The starting design is a nanobody that lays all three of its CDR loops against a largely helical surface of a DUF2501 domain-containing protein from Pseudomonas.

Target: MSLKLSTLLLAASVSMCSVVQAAPAADMPDATTLKQIYDTSRSMSGLISYCVDQGVLKKDSLAEAKKMTDYVNNMPAKFDKSSGDAMEKNGRQGNIQGSDGKLVNISDAPQGLEAWCKGADEGLRQGLKSMQQ

Starting design: EVQLVESGGGLVQPGGSLRLSCAASGFSQWDLDLSWVRQAPGKGLEWVATIEPMLGSTDYVDSVQGRFTISRDNAKKSLYLQMNSLRAEDTAVYYCARKSFFDLLKGQRRPKRGQGTLVTVSS

The two are predicted to dock like this:
């Protein structure tokens, strides 16, 4: 029968809840940033779908968007998901909500819908590639 | 690897103007914020201006409101800061800063910045 190592008495003294006072050294984003990550992932997923529906992007862009949302969903984090469905629904209609709360449709983007969609697709693929490194 | 390169700084008299530029090959719709920040001698970083790339919405620190204009050129992949009516208090190293979605996913919390460009406003 293996003996408990009483040398862990030093570890027991550490259990005097110094852990409670330890400064958070974790690199986990704060709640505001986590919500921003989640909401952006839902909005951009919707917007990529809109671009495909408009015939500007091919269907394989949907698979790339799914890689992005899968990554976010698999993060070891608790997200505030309360806005997510609205963000995706707006995106599927081509709408973006800015920090000022106003909605703008990407078909009205100054660079035009085609350039907007192709830029977003290129950025998606470049971003996913950077995460494999 | 995306690099940010600031330019356009120099020596200028009070009341003068300068236009700062920031070039980056990786600017995209996945950028959440593009900003200018500055560091005066002996002081910490101060936020100056932000543009939201998707909407073009802008915001400024009170001390530069009405004098500075942040803008972006998608074709040239460049961010600009037009600085008018310069004052001695605007003397600083100016940096462009980029907060991107994919950098946040990789765990980078601090916006990426270039090496900066020095603006000196002096009589």
């Amino acid at each position: 029968m293996s003996l408990k190592l009483s040398t862990l008495l030093l570890a027991a003294s550490v259990s005097m809840c110094s852990v409670v006072q330890a400064a958070p050294a974790a690199d986990m984003p704060d709640a505001t940033t986590l919500k921003q990550i989640y909401d952006t992932s839902r909005s951009m997923s919707g917007l990529i779908s809109y671009c495909v529906d408009q015939g500007v992007l091919k269907k394989d862009s949907l698979a790339e968007a799914k890689k992005m949302t899968d990554y976010v969903n698999n993060m070891p984090a608790k997200f505030d998901k309360s806005s997510g469905d609205a963000m995706e629904k707006n995106g599927r209609q081509g709408n973006i909500q800015g920090s000022d709360g106003k909605l703008v449709n990407i078909s009205d983007a100054p660079q035009g819908l085609e350039a907007w969609c192709k830029g977003a697709d290129e950025g998606l693929r470049q971003g996913l590639k950077s995460m494999q490194q | 690897e995306v690099q940010l390169v600031e330019s356009g700084g120099g020596l200028v008299q009070p009341g003068g103007s300068l236009r700062l530029s920031c070039a980056a090959s990786g600017f995209s719709q996945w950028d959440l914020d593009l900003s200018w920040v500055r560091q005066a001698p002996g002081k910490g970083l101060e936020w100056v201006a932000t543009i939201e790339p998707m909407l073009g919405s802008t915001d400024y620190v009170d001390s530069v409101q009405g004098r500075f204009t942040i803008s972006r050129d998608n074709a040239k992949k460049s961010l600009y800061l037009q600085m008018n009516s310069l004052r001695a208090e605007d003397t600083a190293v100016y940096y462009c800063a980029r907060k991107s979605f994919f950098d946040l996913l990789k765990g980078q919390r601090r916006p990426k910045r270039g090496q900066g460009t020095l603006v000196t406003v002096s009589s």

All structures and outcomes here come from computation, not measurement. Numbering is sequential along each chain and follows no antibody scheme.

In CDR1, binder Trp30 lies against target Met44, Met68, Gly123 and Leu124, while binder Gln29 covers target Trp116, Gly119 and Ala120. Met54 and Leu55 of CDR2 reach the target strand carrying Ile96. CDR3 spreads Phe101, Phe102, Leu104 and Leu105 across the target's helices. This design is the first baseline, the best so far, from which each mutant is made and against which it is judged.

## Mutant 1

The predicted effect of Q29F/W30F/Q108D/R109P is to weaken binding. Both new CDR1 phenylalanines cover the same target residues as their predecessors, but their rings lack hydrogen-bond donors, and the bonds to the target backbone at Trp116 and Ala120 disappear. That loss may contribute, although the binder also shifts and gives up some CDR3 packing.

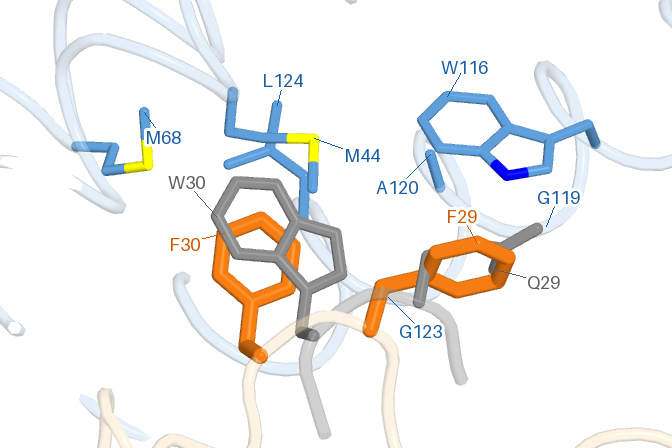
W30F and Q29F beside target Met44, Trp116 and Ala120, with old side chains gray, new ones orange and target residues blue. Throughout, dashed lines are the polar contacts of just the one model drawn; a bond that most other predictions lack is treated as absent in the text.

## Mutant 2

With R109P in place, the binder is predicted to match the baseline, which is retained. Arg109 in CDR3 rests against target Asp27, whereas proline finds no lasting partner, so that contact seems dispensable.

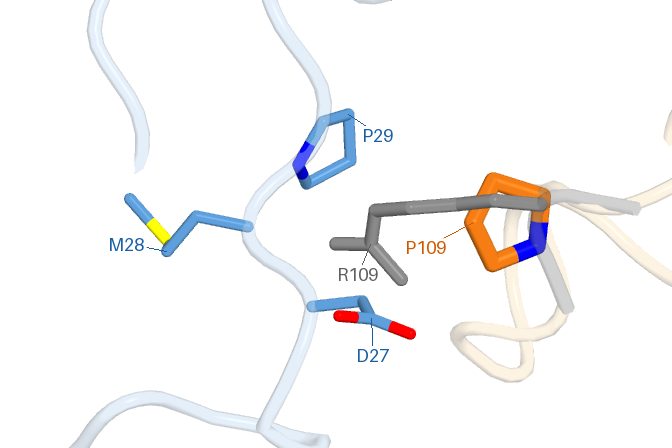
R109P near target Asp27, Met28 and Pro29.

## Mutant 3

W30R/F101Y/L105G/R109A is expected to make a far looser binder. No reliable binding arrangement emerges, so the new contacts are unknown. Plausibly, binder Arg30 brings charge into a nonpolar site, while Gly105 gives up leucine's packing against target Tyr71, Val72 and Met131.

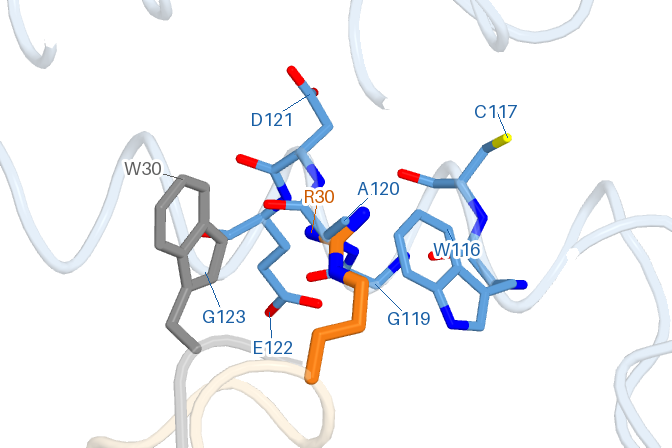
W30R laid onto the baseline pose, near target Trp116, Ala120 and Gly123.

## Mutant 4

What L32E/E52I/L55F/R109F does to predicted binding is weaken it greatly. Binder Glu32 loses leucine's contacts with target Gln36 and Thr40. In CDR2, Ile52 reaches target Ser6 and Leu8, and Phe55 trades target Gly98 for Ala109. The binder moves and its Gln29 loses its hydrogen bonds, suggesting that the new packing cannot repay the disturbance to CDR1.

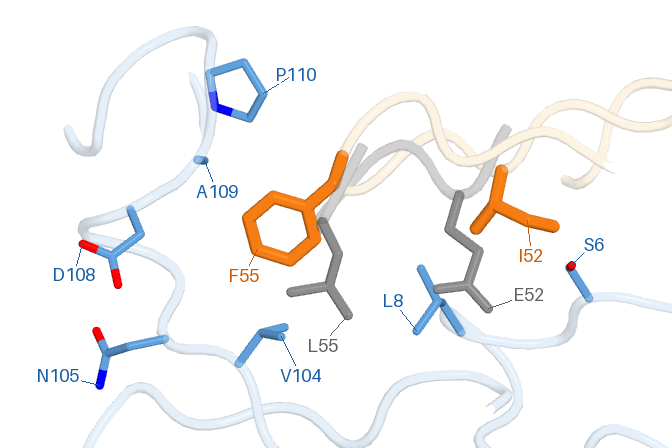
L55F and E52I with target Ser6, Leu8, Val104 and Ala109.

## Mutant 5

Carrying Q29F/W30F/S100D/R110K, the binder is predicted to underperform the baseline. Binder positions 100 and 110 have no stable contact before or after. As in mutant 1, the paired phenylalanines forfeit hydrogen bonds to the target backbone and CDR3 packing rearranges, which points toward the shared CDR1 mutations.

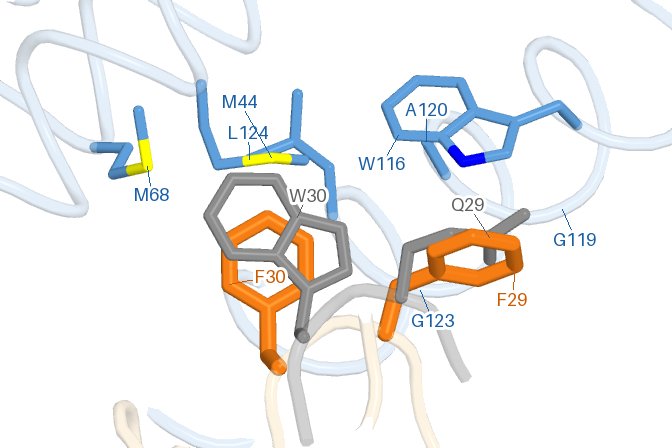
W30F and Q29F among target Met68, Trp116, Ala120 and Leu124.

## Mutant 6

Q29P/F102W/K106R/R109P leaves modelled binding neither tighter nor looser, and is not kept. Binder Pro29 preserves glutamine's packing but loses its hydrogen bonds. In CDR3, Trp102 adds a hydrogen bond to the backbone of target Gly123, and Arg106 bonds to target Ser130. Gains and losses may cancel.

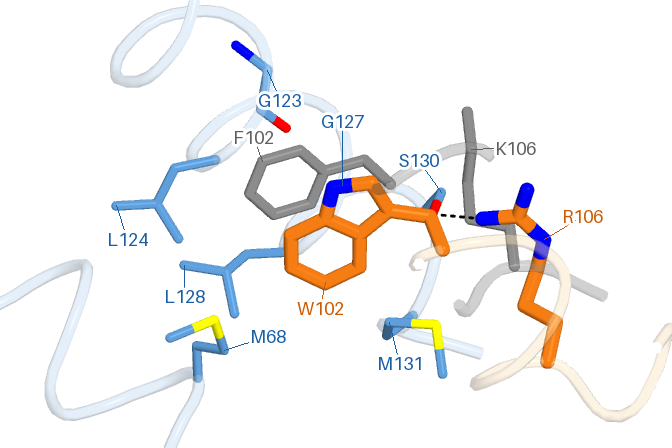
F102W and K106R beside target Gly123, Ser130 and Met131.

## Mutant 7

W30F alone leaves predicted binding about as it is, and the baseline stands. Phenylalanine keeps the packing against target Met44, Met68, Gly123 and Leu124 but lacks the indole NH that can bond to the backbone of target Ala120. That bond seems expendable here, perhaps because binder Gln29 still anchors the loop.

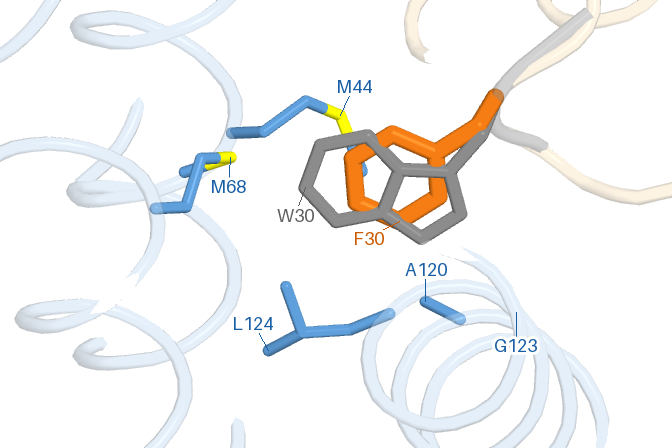
W30F with target Met44, Met68, Ala120 and Leu124.

## Mutant 8

With Q29L/K99L/K106R/R109P in place, the binder is predicted to outbind the baseline, and replaces it. Binder Leu29 loses glutamine's hydrogen bonds but offers a nonpolar surface suited to target Trp116, Gly119 and Ala120. In CDR3, position 99 exchanges a hydrogen bond to target Gln36 for packing against target Leu8. Binder Arg106 stays against target Met131 and gains a hydrogen bond to target Ser130, while binder Pro109 touches target Asp27. The pose shifts, shedding some CDR1 and CDR2 contacts, and no single mutation can be credited.

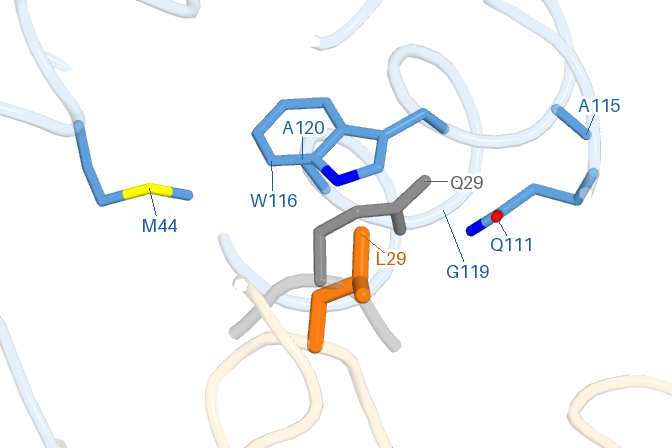
Q29L against target Trp116, Gly119 and Ala120.

## Mutant 9

W30F/D33G/R110K/P111E is expected to give a looser binder than the new baseline. Binder Phe30 again loses the bond to target Ala120, and the other new residues make no lasting contact. That bond may matter more now that binder Leu29 supplies none, though a flexible glycine at 33 could also unsettle CDR1.

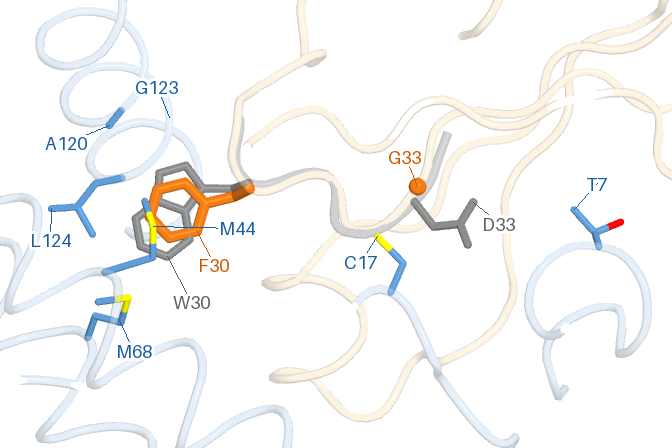
W30F and D33G with target Thr7, Cys17, Met44 and Ala120.

## Mutant 10

The computed effect of D33K is to strengthen binding, and this mutant becomes the baseline. Asp33 in CDR1 only grazes target Leu3, and lysine has no steady partner, so direct contacts do not explain the gain. The charge reversal may act indirectly: the binder shifts, and its Leu55 regains target Gly98.

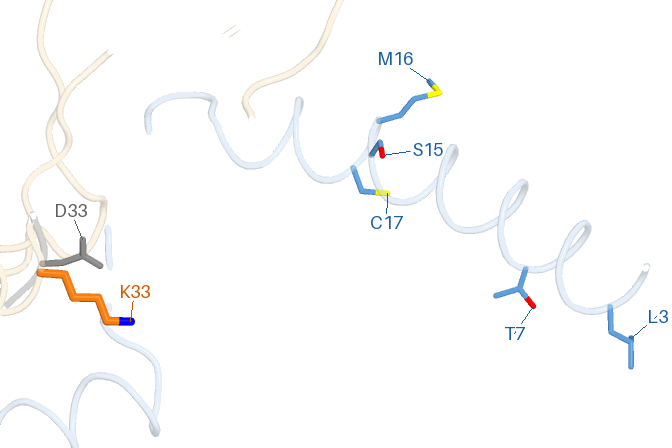
D33K near target Leu3, Thr7 and Cys17.

## Mutant 11

With S28T/L29P/L99R/Q108N, the binder is predicted to fall far short of the baseline. Binder Thr28 settles against target Gly123, Pro29 keeps leucine's partners, and binder positions 99 and 108 have no stable contact in either design. Elsewhere, binder Leu32, Met54 and Leu55 lose contacts as the pose moves. Proline was tolerated in mutant 6, so it cannot simply be blamed.

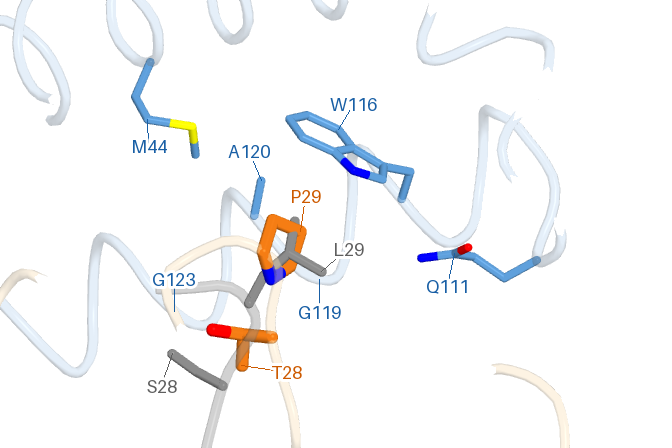
L29P and S28T beside target Trp116, Ala120 and Gly123.

## Mutant 12

W30Y/L55Y/G107H/R110Y makes the modelled binding much looser. Binder Tyr30 keeps the bond to target Ala120 but loses target Met68, and binder Tyr110 gives up arginine's salt bridge to target Asp27. Yet binder Tyr55 gains hydrogen bonds to target Asp100 and the Lys102 backbone, and binder His107 meets target Met28, Pro29 and Met75. Added contacts need not mean a better fit, and the cause remains unclear.

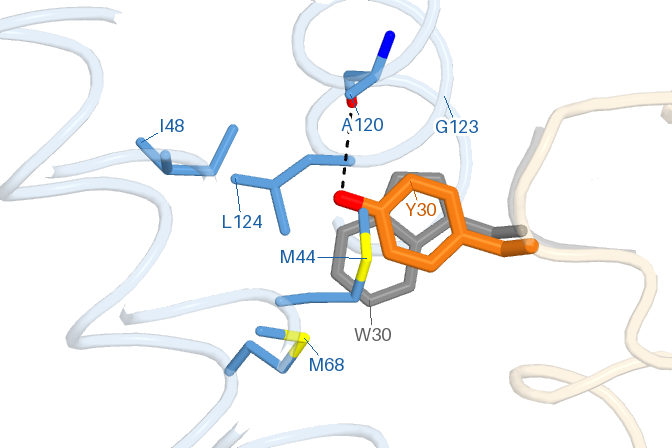
W30Y among target Met44, Met68, Ala120 and Leu124.

## Mutant 13

What L29W does to predicted binding is weaken it sharply. Tryptophan keeps leucine's partners and adds target Gln111, but salt bridges vanish from binder Lys77 to target Glu122 and from binder Arg110 to target Asp27. The indole may be too bulky to sit comfortably against this helix.

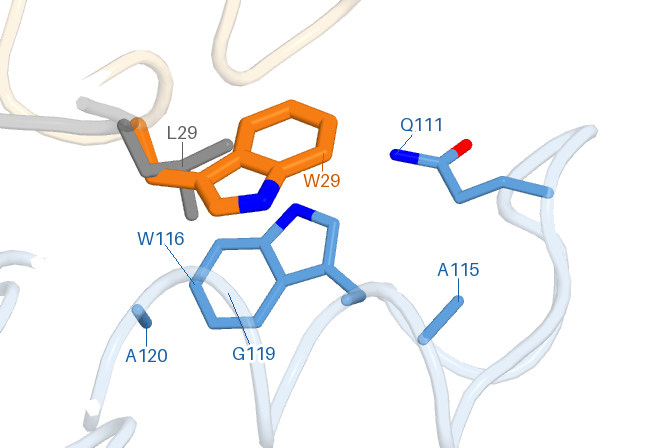
L29W beside target Gln111, Trp116 and Gly119.

## Mutant 14

With W30F/Q108N/P109R/R110K in place, the binder is expected to trail the baseline. Binder Phe30 loses the bond to target Ala120, again without a neighbouring glutamine to compensate. In CDR3, Asn108 stays clear of the target, position 109 moves from target Asp27 to Pro29, and Lys110 drops the salt bridge. The result echoes mutant 9 without isolating a cause.

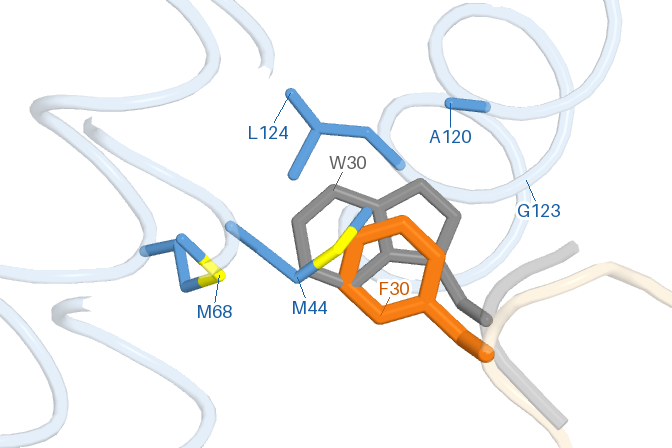
W30F near target Met44, Ala120 and Gly123.

## Mutant 15

L29Y/F101Q/F102L/R110I is predicted to yield a far looser binder, which cannot be placed reliably on the target. In the baseline, binder Phe101 covers target Ile37, Thr40, Ser41 and Met68, and binder Phe102 covers target Leu124, Gly127 and Met131. Removing both rings probably strips away central packing, and a bulky residue at binder position 29 may add to the cost.

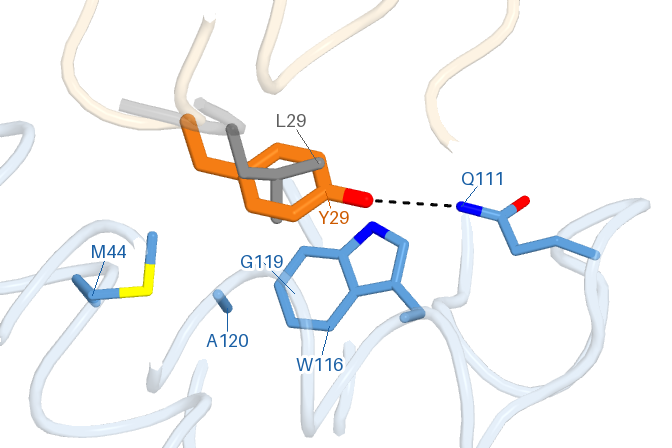
L29Y with target Gln111, Trp116 and Ala120.

## Mutant 16

The modelled effect of M54S is to weaken binding. This CDR2 position keeps its backbone hydrogen bond to target Trp116, but the short, polar serine no longer reaches target Met44. The lost nonpolar contact is a likely cause, although the pose also shifts and binder Arg110 loses its salt bridge.

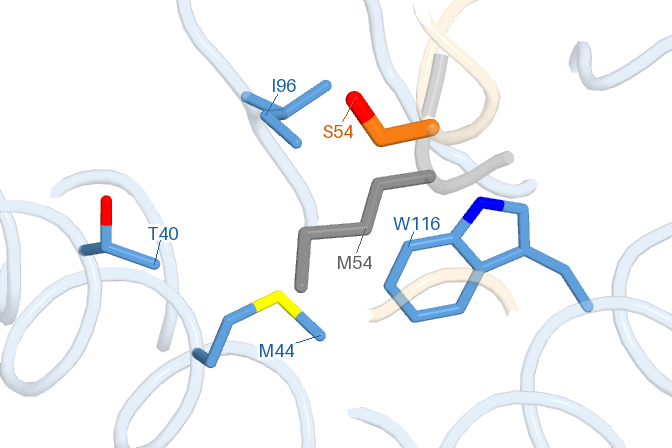
M54S near target Met44, Ile96 and Trp116.

## Mutant 17

With F102M, the binder is predicted to perform far below the baseline. Methionine still touches target Leu124 and Gly127 but loses Met131, and binder Leu32, Leu104 and Leu105 also shed contacts. A flat, rigid ring probably suits the helix surface left open by target Gly127 better than a flexible chain does, consistent with the tolerance of tryptophan in mutant 6.

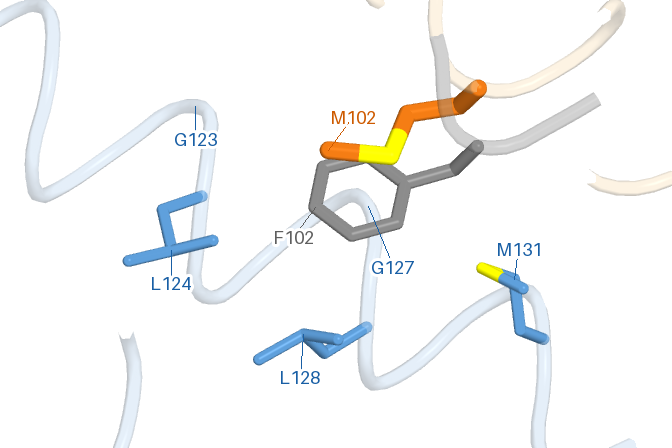
F102M beside target Leu124, Gly127 and Met131.

## Mutant 18

G26E is expected to make the binder neither tighter nor looser, and is not adopted. This CDR1 position keeps its backbone hydrogen bond to target Gln126 and adds packing there. Binder Arg110 loses its salt bridge without an evident net cost, suggesting that this bridge alone does not explain the earlier declines.

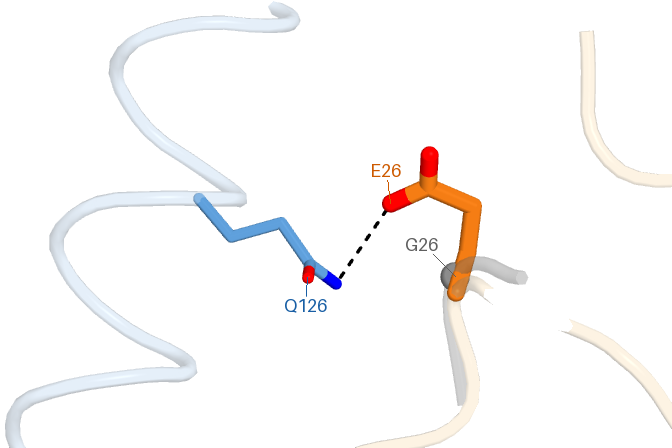
G26E beside target Gln126.

## The resulting design

The best design is mutant 10, which carries Q29L/D33K/K99L/K106R/R109P. It is predicted to bind far better than the starting design, and its interface is modelled with confidence.

Final design: EVQLVESGGGLVQPGGSLRLSCAASGFSLWDLKLSWVRQAPGKGLEWVATIEPMLGSTDYVDSVQGRFTISRDNAKKSLYLQMNSLRAEDTAVYYCARLSFFDLLRGQPRPKRGQGTLVTVSS

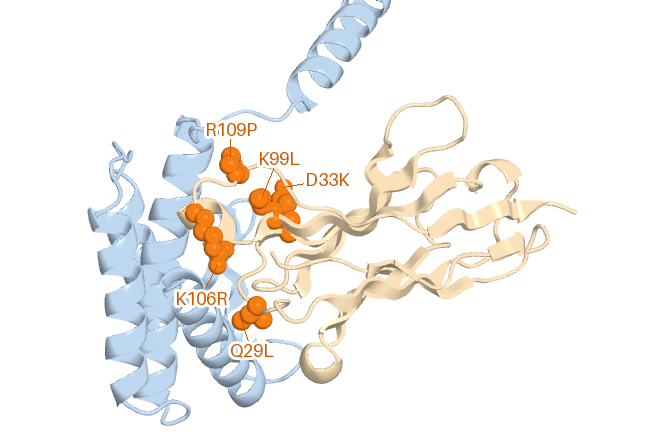
The whole final complex, with the target pale blue, the binder pale orange and side chains that differ from the start as orange spheres.

Against this target, the predictions favor aromatic side chains on the helices, surrounded by aliphatic ones. Binder Trp30 combines packing with a hydrogen bond to the target backbone; phenylalanine matches it alone in the starting design, but every combination replacing it fares worse. Binder position 102 favors an aromatic ring, and position 54 favors methionine over serine. Binder Phe101, Leu32, Leu55, Leu104 and Leu105 complete the nonpolar surface, though none is tested alone.

Around this core, the predictions favor lysine over aspartate at binder position 33. They also favor Leu29, Leu99, Arg106 and Pro109 as a set, which places a mid-sized nonpolar group on target Trp116 and a hydrogen-bond donor by target Ser130. They disfavor bulky aromatics at binder position 29, loss of the ring at 102, and combinations that put charged or polar groups in place of the nonpolar side chains carrying the interface.